Recognition of a helix-turn-helix regulator by an antibody Fv

The surface covered by the binder lies on a helix-turn-helix transcriptional regulator from Eubacteriales, and joins the protein's N-terminal helix to helices and loops farther along the chain. It mixes aliphatic and aromatic side chains with charged and amide groups. Structures and outcomes alike were computed, not measured, each effect coming from a comparison of predicted interfaces.

Target sequence: MDFSQILSGLMKENQVSAYRLAKTIGVHQTTIKNWLDGKRPCFEHLHQVAGFFHVSTDVLLGKSAGDVSLIKESAVPVKDPSLILLCRKVENAPADKREAITKMLNESIDQYLKLMQSQPDKGE

Starting Fv: VH: EVQLVESGGGLVQPGGSLRLSCAASGFTFSEYSMSWVRQAPGKGLEWVSLIMFVGATSYADSVKGRFIISRDNSKNTLYLQMNSLRAEDTAVYYCARRFGPGALDVWGQGTTVTVSS VL: DIQLTQSPSFLSASVGDRVTITCRASQGISDYLAWYQQKPGKAPKLLIYGASTLQSGVPSRFSGSGSGTEFKLTISSLQPEDFATYYCQQGYYYESYTFGQGTRLEIK

Computed backbone of the complex, before any changes:
């Protein structure tokens, strides 16, 4: 199952309208419609949806399909304004470019973190 | 009509195993999370396990590591594999469908498991 | 784990009385609270879900109220067929469901 299928199922099972979900997490209903139509949420919105349904983000990403036990919410709250801004920039990108942008960012972060493993920052 | 029918209960010795089944009909089984709930003789209700429609599973601490919940959506069937059974597992076992904000709206009539020497 | 404590554990009342059963949760569960009726030898029957929404086919004399940590089931005019044990249940997290210990209601 992909995110849109899982979201649709959670909304149906919990009798939650797009209006109620959107109002609670602070997005427009068209954002919910876009997610149901196959667009992916950014990390901030994924966390908010997970919080709304009281499930882990792993469940929303389909990582728990019979092979992973449910865990209590362990998602890290995103409090850094620059991370929130990055999330919004990715979500506001044109739909046909968003997956490519996300892939590029993840690869860049992974490469940078691999470099840092042998030479930890001095606290900067 | 939405219906759940449990089967597979019986008498078993401590340390033994038993597999319960729950046949579902009258609804799209694959769209619903499902649960097992048990009730020891003369006691209250105790949640045992849940399997989400996505396949994720959860267990009460009292059965974790001994019981395995599973589902076969092609057969509209929920299962509970009970291993290392103990006397305190003696109960009527109900199959139930998850509904709304965490409720259980449809229940089977239960199947009795007796764990005795 | 989220614990649910029902009070009273036992209640005796007359036909026509208003009866209230309270369920208290050890932490906030929003409206993820359900009420069940169970008669001897029968499966539980869902009465109320979402703290206050009456399940289809349940008599209107049953009502639920509350949110967060304190919830009440009210029977506005007790009938002879309401002799049963009543359970509250929370399903806030998919990973941990809990029932209250039950309230046995006897009709005088």
């Amino acid at each position: 199952m992909d995110f849109s299928q899982i979201l649709s199922g959670l909304m149906k099972e919990n009798q939650v309208s797009a209006y109620r979900l959107a109002k609670t997490i602070g997005v427009h209903q068209t954002t919910i419609k876009n997610w149901l139509d196959g667009k992916r949420p950014c990390f901030e919105h994924l966390h908010q949806v997970a919080g709304f349904f009281h499930v882990s983000t792993d469940v929303l990403l389909g990582k728990s399909a019979g092979d992973v036990s449910l865990i209590k919410e362990s998602a890290v709250p995103v409090k850094d304004p620059s991370l929130i801004l990055l999330c919004r920039k990715v979500e506001n990108a044109p739909a046909d470019k968003r997956e490519a942008i996300t892939k590029m960012l993840n690869e860049s972060i992974d490469q940078y973190l691999k470099l840092m493993q042998s030479q930890p920052d001095k606290g900067e | 009509e939405v219906q759940l029918v449990e089967s597979g209960g019986g008498l078993v010795q401590p340390g033994g195993s038993l597999r319960l089944s729950c046949a579902a009909s009258g609804f799209t089984f694959s769209e619903y999370s499902m649960s097992w709930v048990r009730q020891a003789p003369g006691k209250g209700l105790e949640w045992v396990s849940l399997i989400m429609f996505v396949g994720a599973t959860s267990y009460a601490d009292s059965v974790k590591g001994r019981f395995i919940i599973s589902r076969d959506n092609s057969k509209n069937t929920l299962y509970l594999q009970m291993n290392s059974l103990r006397a305190e597992d003696t109960a009527v076992y109900y199959c139930a469908r998850r509904f709304g904000p965490g409720a259980l709206d449809v229940w089977g009539q239960g199947t009795t498991v007796t764990v005795s020497s | 784990d989220i614990q649910l404590t029902q009070s009273p554990s036992f209640l005796s009342a007359s036909v026509g009385d208003r009866v209230t059963i309270t369920c208290r949760a050890s932490q906030g569960i929003s409206d993820y609270l359900a009420w069940y009726q169970q008669k001897p030898g029968k499966a539980p029957k869902l009465l109320i879900y979402g703290a206050s929404t009456l399940q289809s086919g349940v008599p209107s004399r049953f009502s639920g109220s509350g949110s967060g940590t304190e919830f009440k089931l009210t029977i506005s005019s007790l009938q002879p067929e309401d002799f049963a044990t009543y359970y509250c249940q929370q399903g806030y997290y998919y990973e941990s469901y809990t029932f209250g210990q039950g309230t046995r209601l006897e009709i005088k």

Residues are numbered sequentially along each chain, not by an antibody convention. In the starting model, heavy-chain loops covered the target's first helix and reached Val59, while light-chain tyrosines gathered around target His54. Each trial was built on, and compared with, the best design up to that point, called the parent.

Trial 1. Heavy-chain p.Gly102Tyr + light-chain p.Tyr93Pro ranked far worse than the parent. Gly102, in CDR-H3, had only grazed target Asn14, and Tyr93, in CDR-L3, had rested against target His54. The variant could not be placed reliably, so its contacts were unknown. A bulky ring may not fit where glycine stood, and proline both removes an aromatic surface and restricts the backbone, but either substitution could have been responsible.

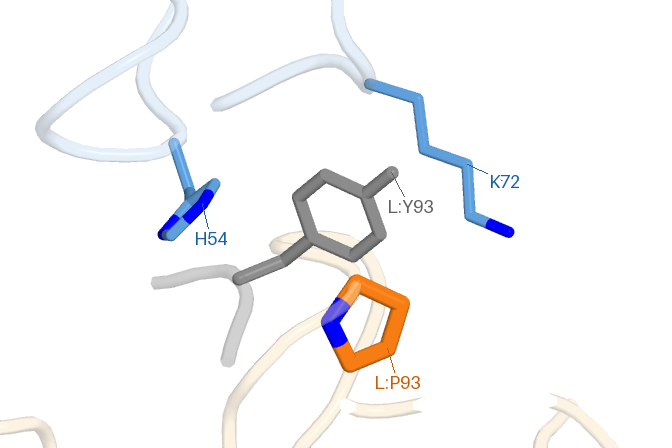
Light-chain p.Tyr93Pro, laid onto the parent's pose near target His54 and Lys72, with the old side chain gray, the new one orange and target residues blue. The close-ups each come from a single predicted structure, whose polar contacts are dashed; a bond that most other predictions lack is treated as absent in the text.

Trial 2. With heavy-chain p.Arg98Ser + light-chain p.Tyr32Phe, the design was a much poorer predicted binder. Arg98, in CDR-H3, had lain against target Glu13, formed a salt bridge with it and hydrogen-bonded to Asn14. Tyr32, in CDR-L1, had leaned on target His54. No dependable pose emerged. Phenylalanine keeps the ring whereas serine has neither arginine's charge nor its reach, making position 98 the likelier cause, although the pair did not separate the two.

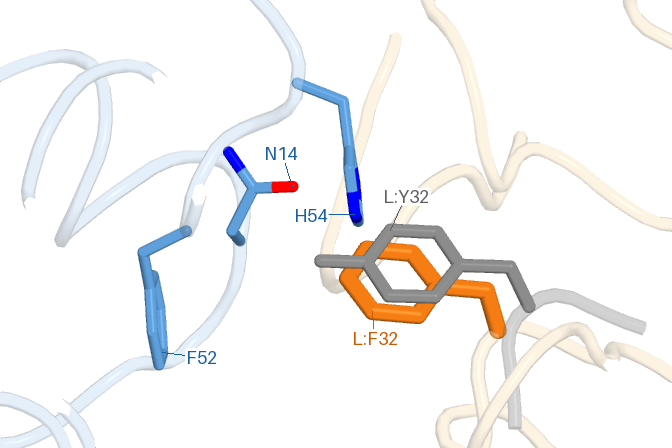
Light-chain p.Tyr32Phe with target Asn14, Phe52 and His54.

Trial 3. Heavy-chain p.Thr57Leu + light-chain p.Tyr92Trp + p.Tyr94Phe fell far lower in the ranking. Thr57, in CDR-H2, had brushed target Val68. In CDR-L3, Tyr92 had met target His54 through packing and hydrogen bonds, while Tyr94 had covered Leu10 and Val55 and hydrogen-bonded to Glu13 and Asn14. The variant's placement was uncertain. Both light-chain substitutions kept an aromatic ring but removed a hydroxyl, which may have mattered beside these polar residues; none of the three was tested alone.

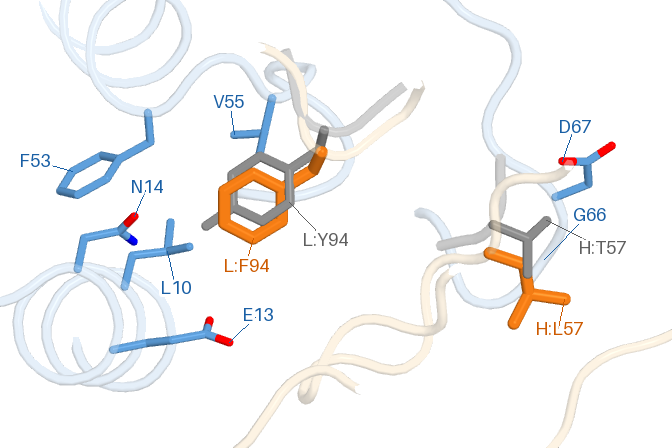
Light-chain p.Tyr94Phe and heavy-chain p.Thr57Leu with target residues including Leu10, Glu13, Asn14, Val55 and Gly66.

Trial 4. On its own, heavy-chain p.Arg98His ranked far worse. The salt bridge to target Glu13 and hydrogen bond to Asn14 gave way to a model with no trustworthy pose. Histidine is shorter than arginine and mostly uncharged at neutral pH. Together with the serine variant, this suggested that the site needed a long, positively charged hydrogen-bond donor.

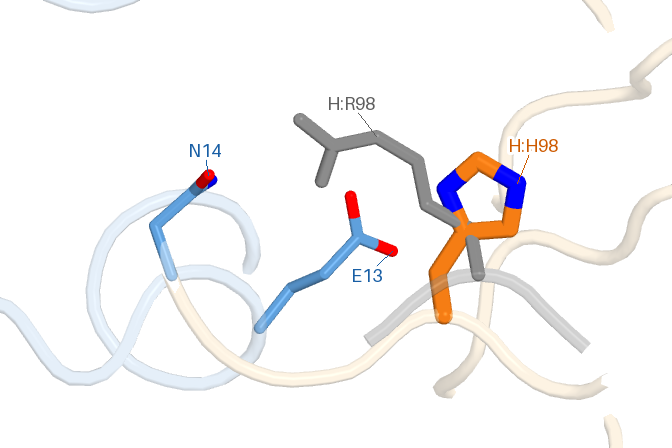
Heavy-chain p.Arg98His with target Glu13 and Asn14.

Trial 5. Heavy-chain p.Phe99Leu + light-chain p.Tyr32His gave a poorer predicted binder. Phe99, in CDR-H3, had lain against target Gln15, and Tyr32 against target His54; the new contacts could not be established with confidence. Both replacements offer less flat surface to a neighbouring amide or imidazole. That could account for the decline, though the share of each was unknown.

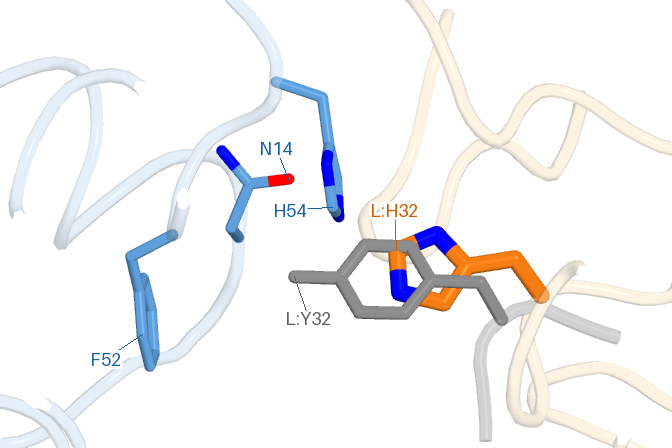
Light-chain p.Tyr32His with target Asn14, Phe52 and His54.

Trial 6. The combination heavy-chain p.Glu31Gln + p.Gly55Tyr + p.Phe99His ranked far below the parent. Glu31, in CDR-H1, had formed a salt bridge with target Lys12, Gly55 in CDR-H2 had skimmed Ser64 and Ala65, and Phe99 had covered Gln15. Again the Fv had no reliable placement. A neutralized charge, new bulk beside a target loop and a smaller, more polar ring were all possible causes.

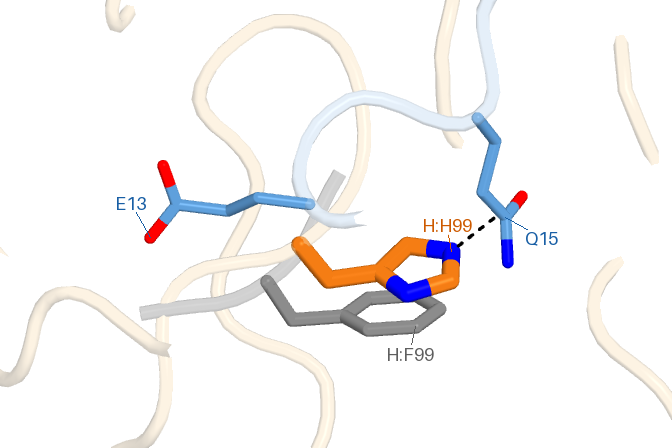
Heavy-chain p.Phe99His with target Glu13 and Gln15.

Trial 7. Heavy-chain p.Phe53Val ranked worse. The CDR-H2 phenylalanine had spread across target Met1, Ile6, Gly9, Leu10 and Glu13, whereas valine just reached Glu13. The pose shifted, bringing heavy-chain Glu31, Val54 and Ala56 against target Lys12, Met1 and Val59, respectively. In exchange, heavy-chain Phe99 left target Gln15, heavy-chain Gly100 lost its backbone hydrogen bond to Glu13, and light-chain Tyr92 lost a hydrogen bond to His54. A glycine in a helix leaves a shallow hollow that a ring can fill, and valine was probably too small to do so.

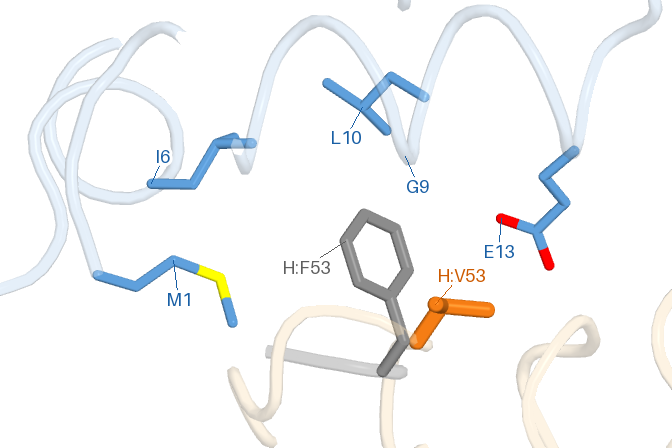
Heavy-chain p.Phe53Val with target Met1, Ile6, Gly9, Leu10 and Glu13.

Trial 8. Heavy-chain p.Ser33Lys + p.Met52Gln made a far poorer predicted binder. Ser33, in CDR-H1, had hydrogen-bonded to target Glu13, including through the backbone, and Met52, in CDR-H2, had rested on target Val59. The model offered no credible pose. Although lysine complements glutamate in charge, it may have been too long for a space suited to serine, and glutamine brought a polar amide to a hydrophobic contact. The two effects were not separated.

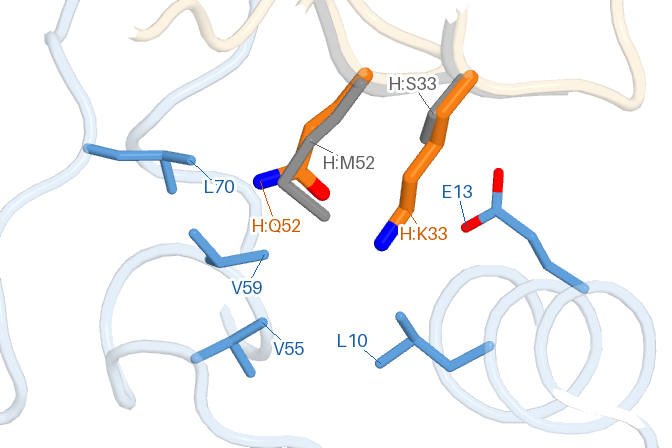
Heavy-chain p.Met52Gln and p.Ser33Lys, laid onto the parent's pose near target Leu10, Glu13, Val55, Val59 and Leu70.

Trial 9. Heavy-chain p.Leu104Phe + light-chain p.Glu95Tyr ranked better and became the new parent. Position 104, in CDR-H3, had no persistent target contact with either side chain. In CDR-L3, Glu95 had lain against target Leu70, whereas Tyr95 settled on Val68 and Ser69; heavy-chain Lys64 also gained a hydrogen bond to Ser69. An uncharged ring may have suited this partly hydrophobic stretch better than a carboxylate, but an indirect contribution from Phe104 could not be excluded.

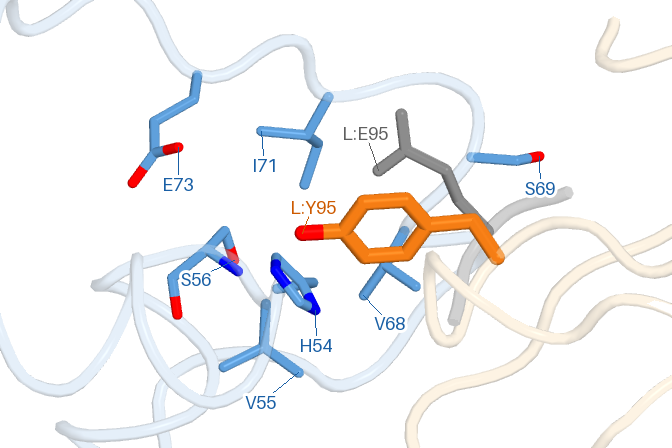
Light-chain p.Glu95Tyr with target residues including His54, Val68, Ser69 and Ile71.

Trial 10. Heavy-chain p.Ser58Lys left the ranking about the same, and the parent was retained. The CDR-H2 serine had lightly touched target Asp67 and Ser69; lysine found no lasting partner, despite the nearby acid. Heavy-chain Met52 moved from target Val59 to Val55, and light-chain Tyr93 gained contact with target Asn14 and Phe53. Meanwhile heavy-chain Lys64 lost its bond to Ser69, and heavy-chain Phe99 its contact with Gln15. These exchanges apparently balanced out.

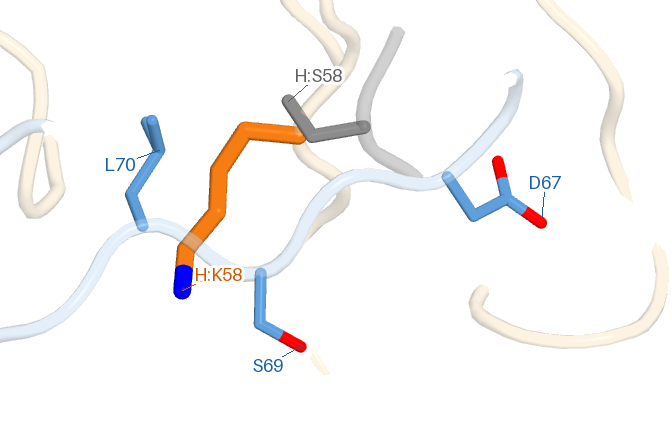
Heavy-chain p.Ser58Lys with target Asp67, Ser69 and Leu70.

Trial 11. Heavy-chain p.Pro101Thr ranked roughly level with the parent and was not kept. The CDR-H3 proline had made only glancing contact with target Asn14, and threonine made none consistently. Neither the proline's rigidity nor the added hydroxyl seemed to matter much here.

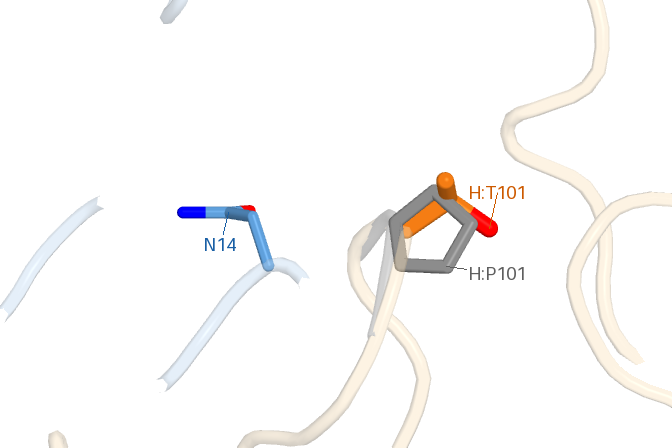
Heavy-chain p.Pro101Thr with target Asn14.

Trial 12. After heavy-chain p.Gly100Phe, the design ranked far lower. The CDR-H3 glycine had made a backbone-to-backbone hydrogen bond with target Glu13. Phenylalanine instead lay against Asn14, and light-chain Tyr94 gained a backbone bond to target His54. Glycine probably allowed the loop a close approach to the end of the helix that a large side chain prevented, and the new contacts did not compensate.

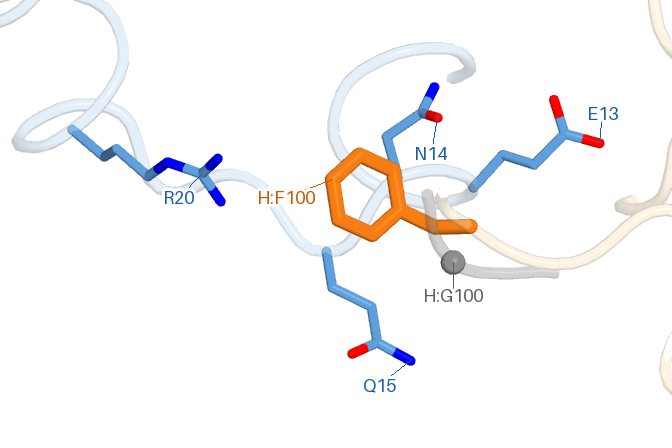
Heavy-chain p.Gly100Phe with target Glu13, Asn14, Gln15 and Arg20.

Trial 13. Light-chain p.Asp31Arg made little difference to the ranking, so the parent stood. The CDR-L1 aspartate had been in marginal contact with target Arg20, and arginine had no stable partner. Tolerance of a charge reversal suggested that this peripheral pairing contributed little.

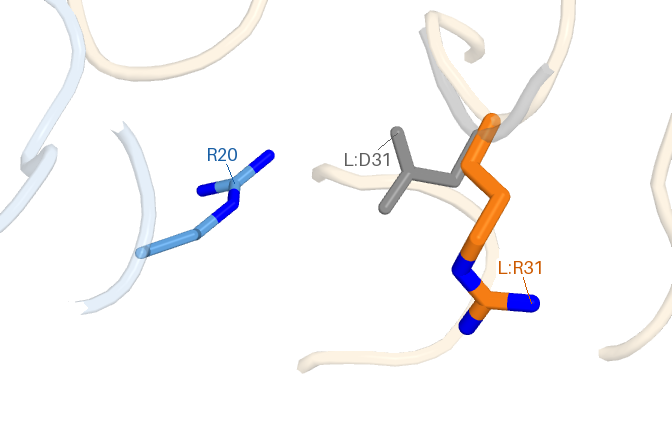
Light-chain p.Asp31Arg with target Arg20.

Trial 14. Heavy-chain p.Glu31Asp + p.Tyr32Gly + p.Thr57Ile was a better predicted binder, and all three substitutions were carried forward. Asp31 preserved the salt bridge to target Lys12, and Gly32, like the CDR-H1 tyrosine before it, only grazed Glu13. In this parent Thr57 already made backbone-to-backbone hydrogen bonds with target Gly66 and Val68, which Ile57, also branched at the beta carbon, retained. The unchanged contacts did not explain the gain, and no single substitution could be credited.

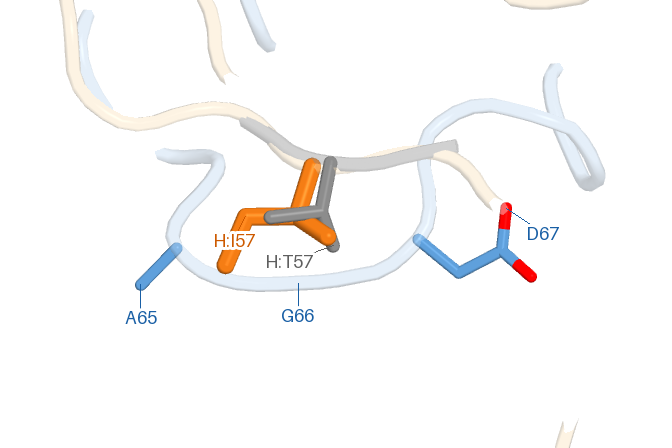
Heavy-chain p.Thr57Ile with target Ala65, Gly66 and Asp67.

Trial 15. Heavy-chain p.Gly32Arg ranked higher and was adopted. Where glycine had scarcely reached target Glu13, arginine formed a salt bridge with it. Heavy-chain Tyr59 came to rest on target Asp67, while heavy-chain Asp31 lost its bridge to Lys12 and light-chain Tyr95 lost contact with Val68. Further charge pairing at Glu13 probably outweighed these losses.

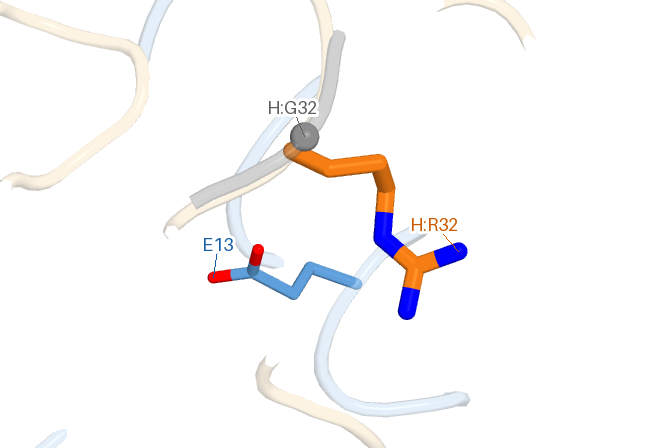
Heavy-chain p.Gly32Arg with target Glu13.

The best design overall came from trial 15. It ranked far better than the starting Fv and had a confidently predicted interface, carrying heavy-chain p.Glu31Asp + p.Tyr32Arg + p.Thr57Ile + p.Leu104Phe + light-chain p.Glu95Tyr.

Final Fv: VH: EVQLVESGGGLVQPGGSLRLSCAASGFTFSDRSMSWVRQAPGKGLEWVSLIMFVGAISYADSVKGRFIISRDNSKNTLYLQMNSLRAEDTAVYYCARRFGPGAFDVWGQGTTVTVSS VL: DIQLTQSPSFLSASVGDRVTITCRASQGISDYLAWYQQKPGKAPKLLIYGASTLQSGVPSRFSGSGSGTEFKLTISSLQPEDFATYYCQQGYYYYSYTFGQGTRLEIK

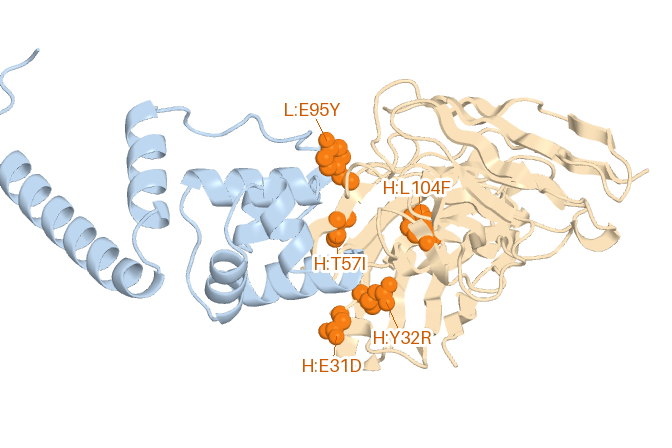
The final complex, with the target pale blue, the binder pale orange and side chains that differ from the start as orange spheres.

The predictions favored a binder organized around target Glu13 and Asn14: arginines at heavy-chain positions 32 and 98 to pair with the acid, and glycine at 100 to bring the backbone close. They also favored a large hydrophobic ring at heavy-chain 53, over target Gly9 and Leu10. Heavy-chain Ser33, Met52 and Phe99 and the light-chain tyrosines at 32 and 92 to 94, around target His54, seemed worth preserving, though they were changed only in combinations. Heavy-chain Ile57 engaged target Gly66 and Val68 through its backbone, while heavy-chain 58 and 101 and light-chain 31 tolerated the substitutions tried. The changes to avoid were shortening or neutralizing heavy-chain Arg98, shrinking heavy-chain Phe53 and adding bulk at heavy-chain Gly100.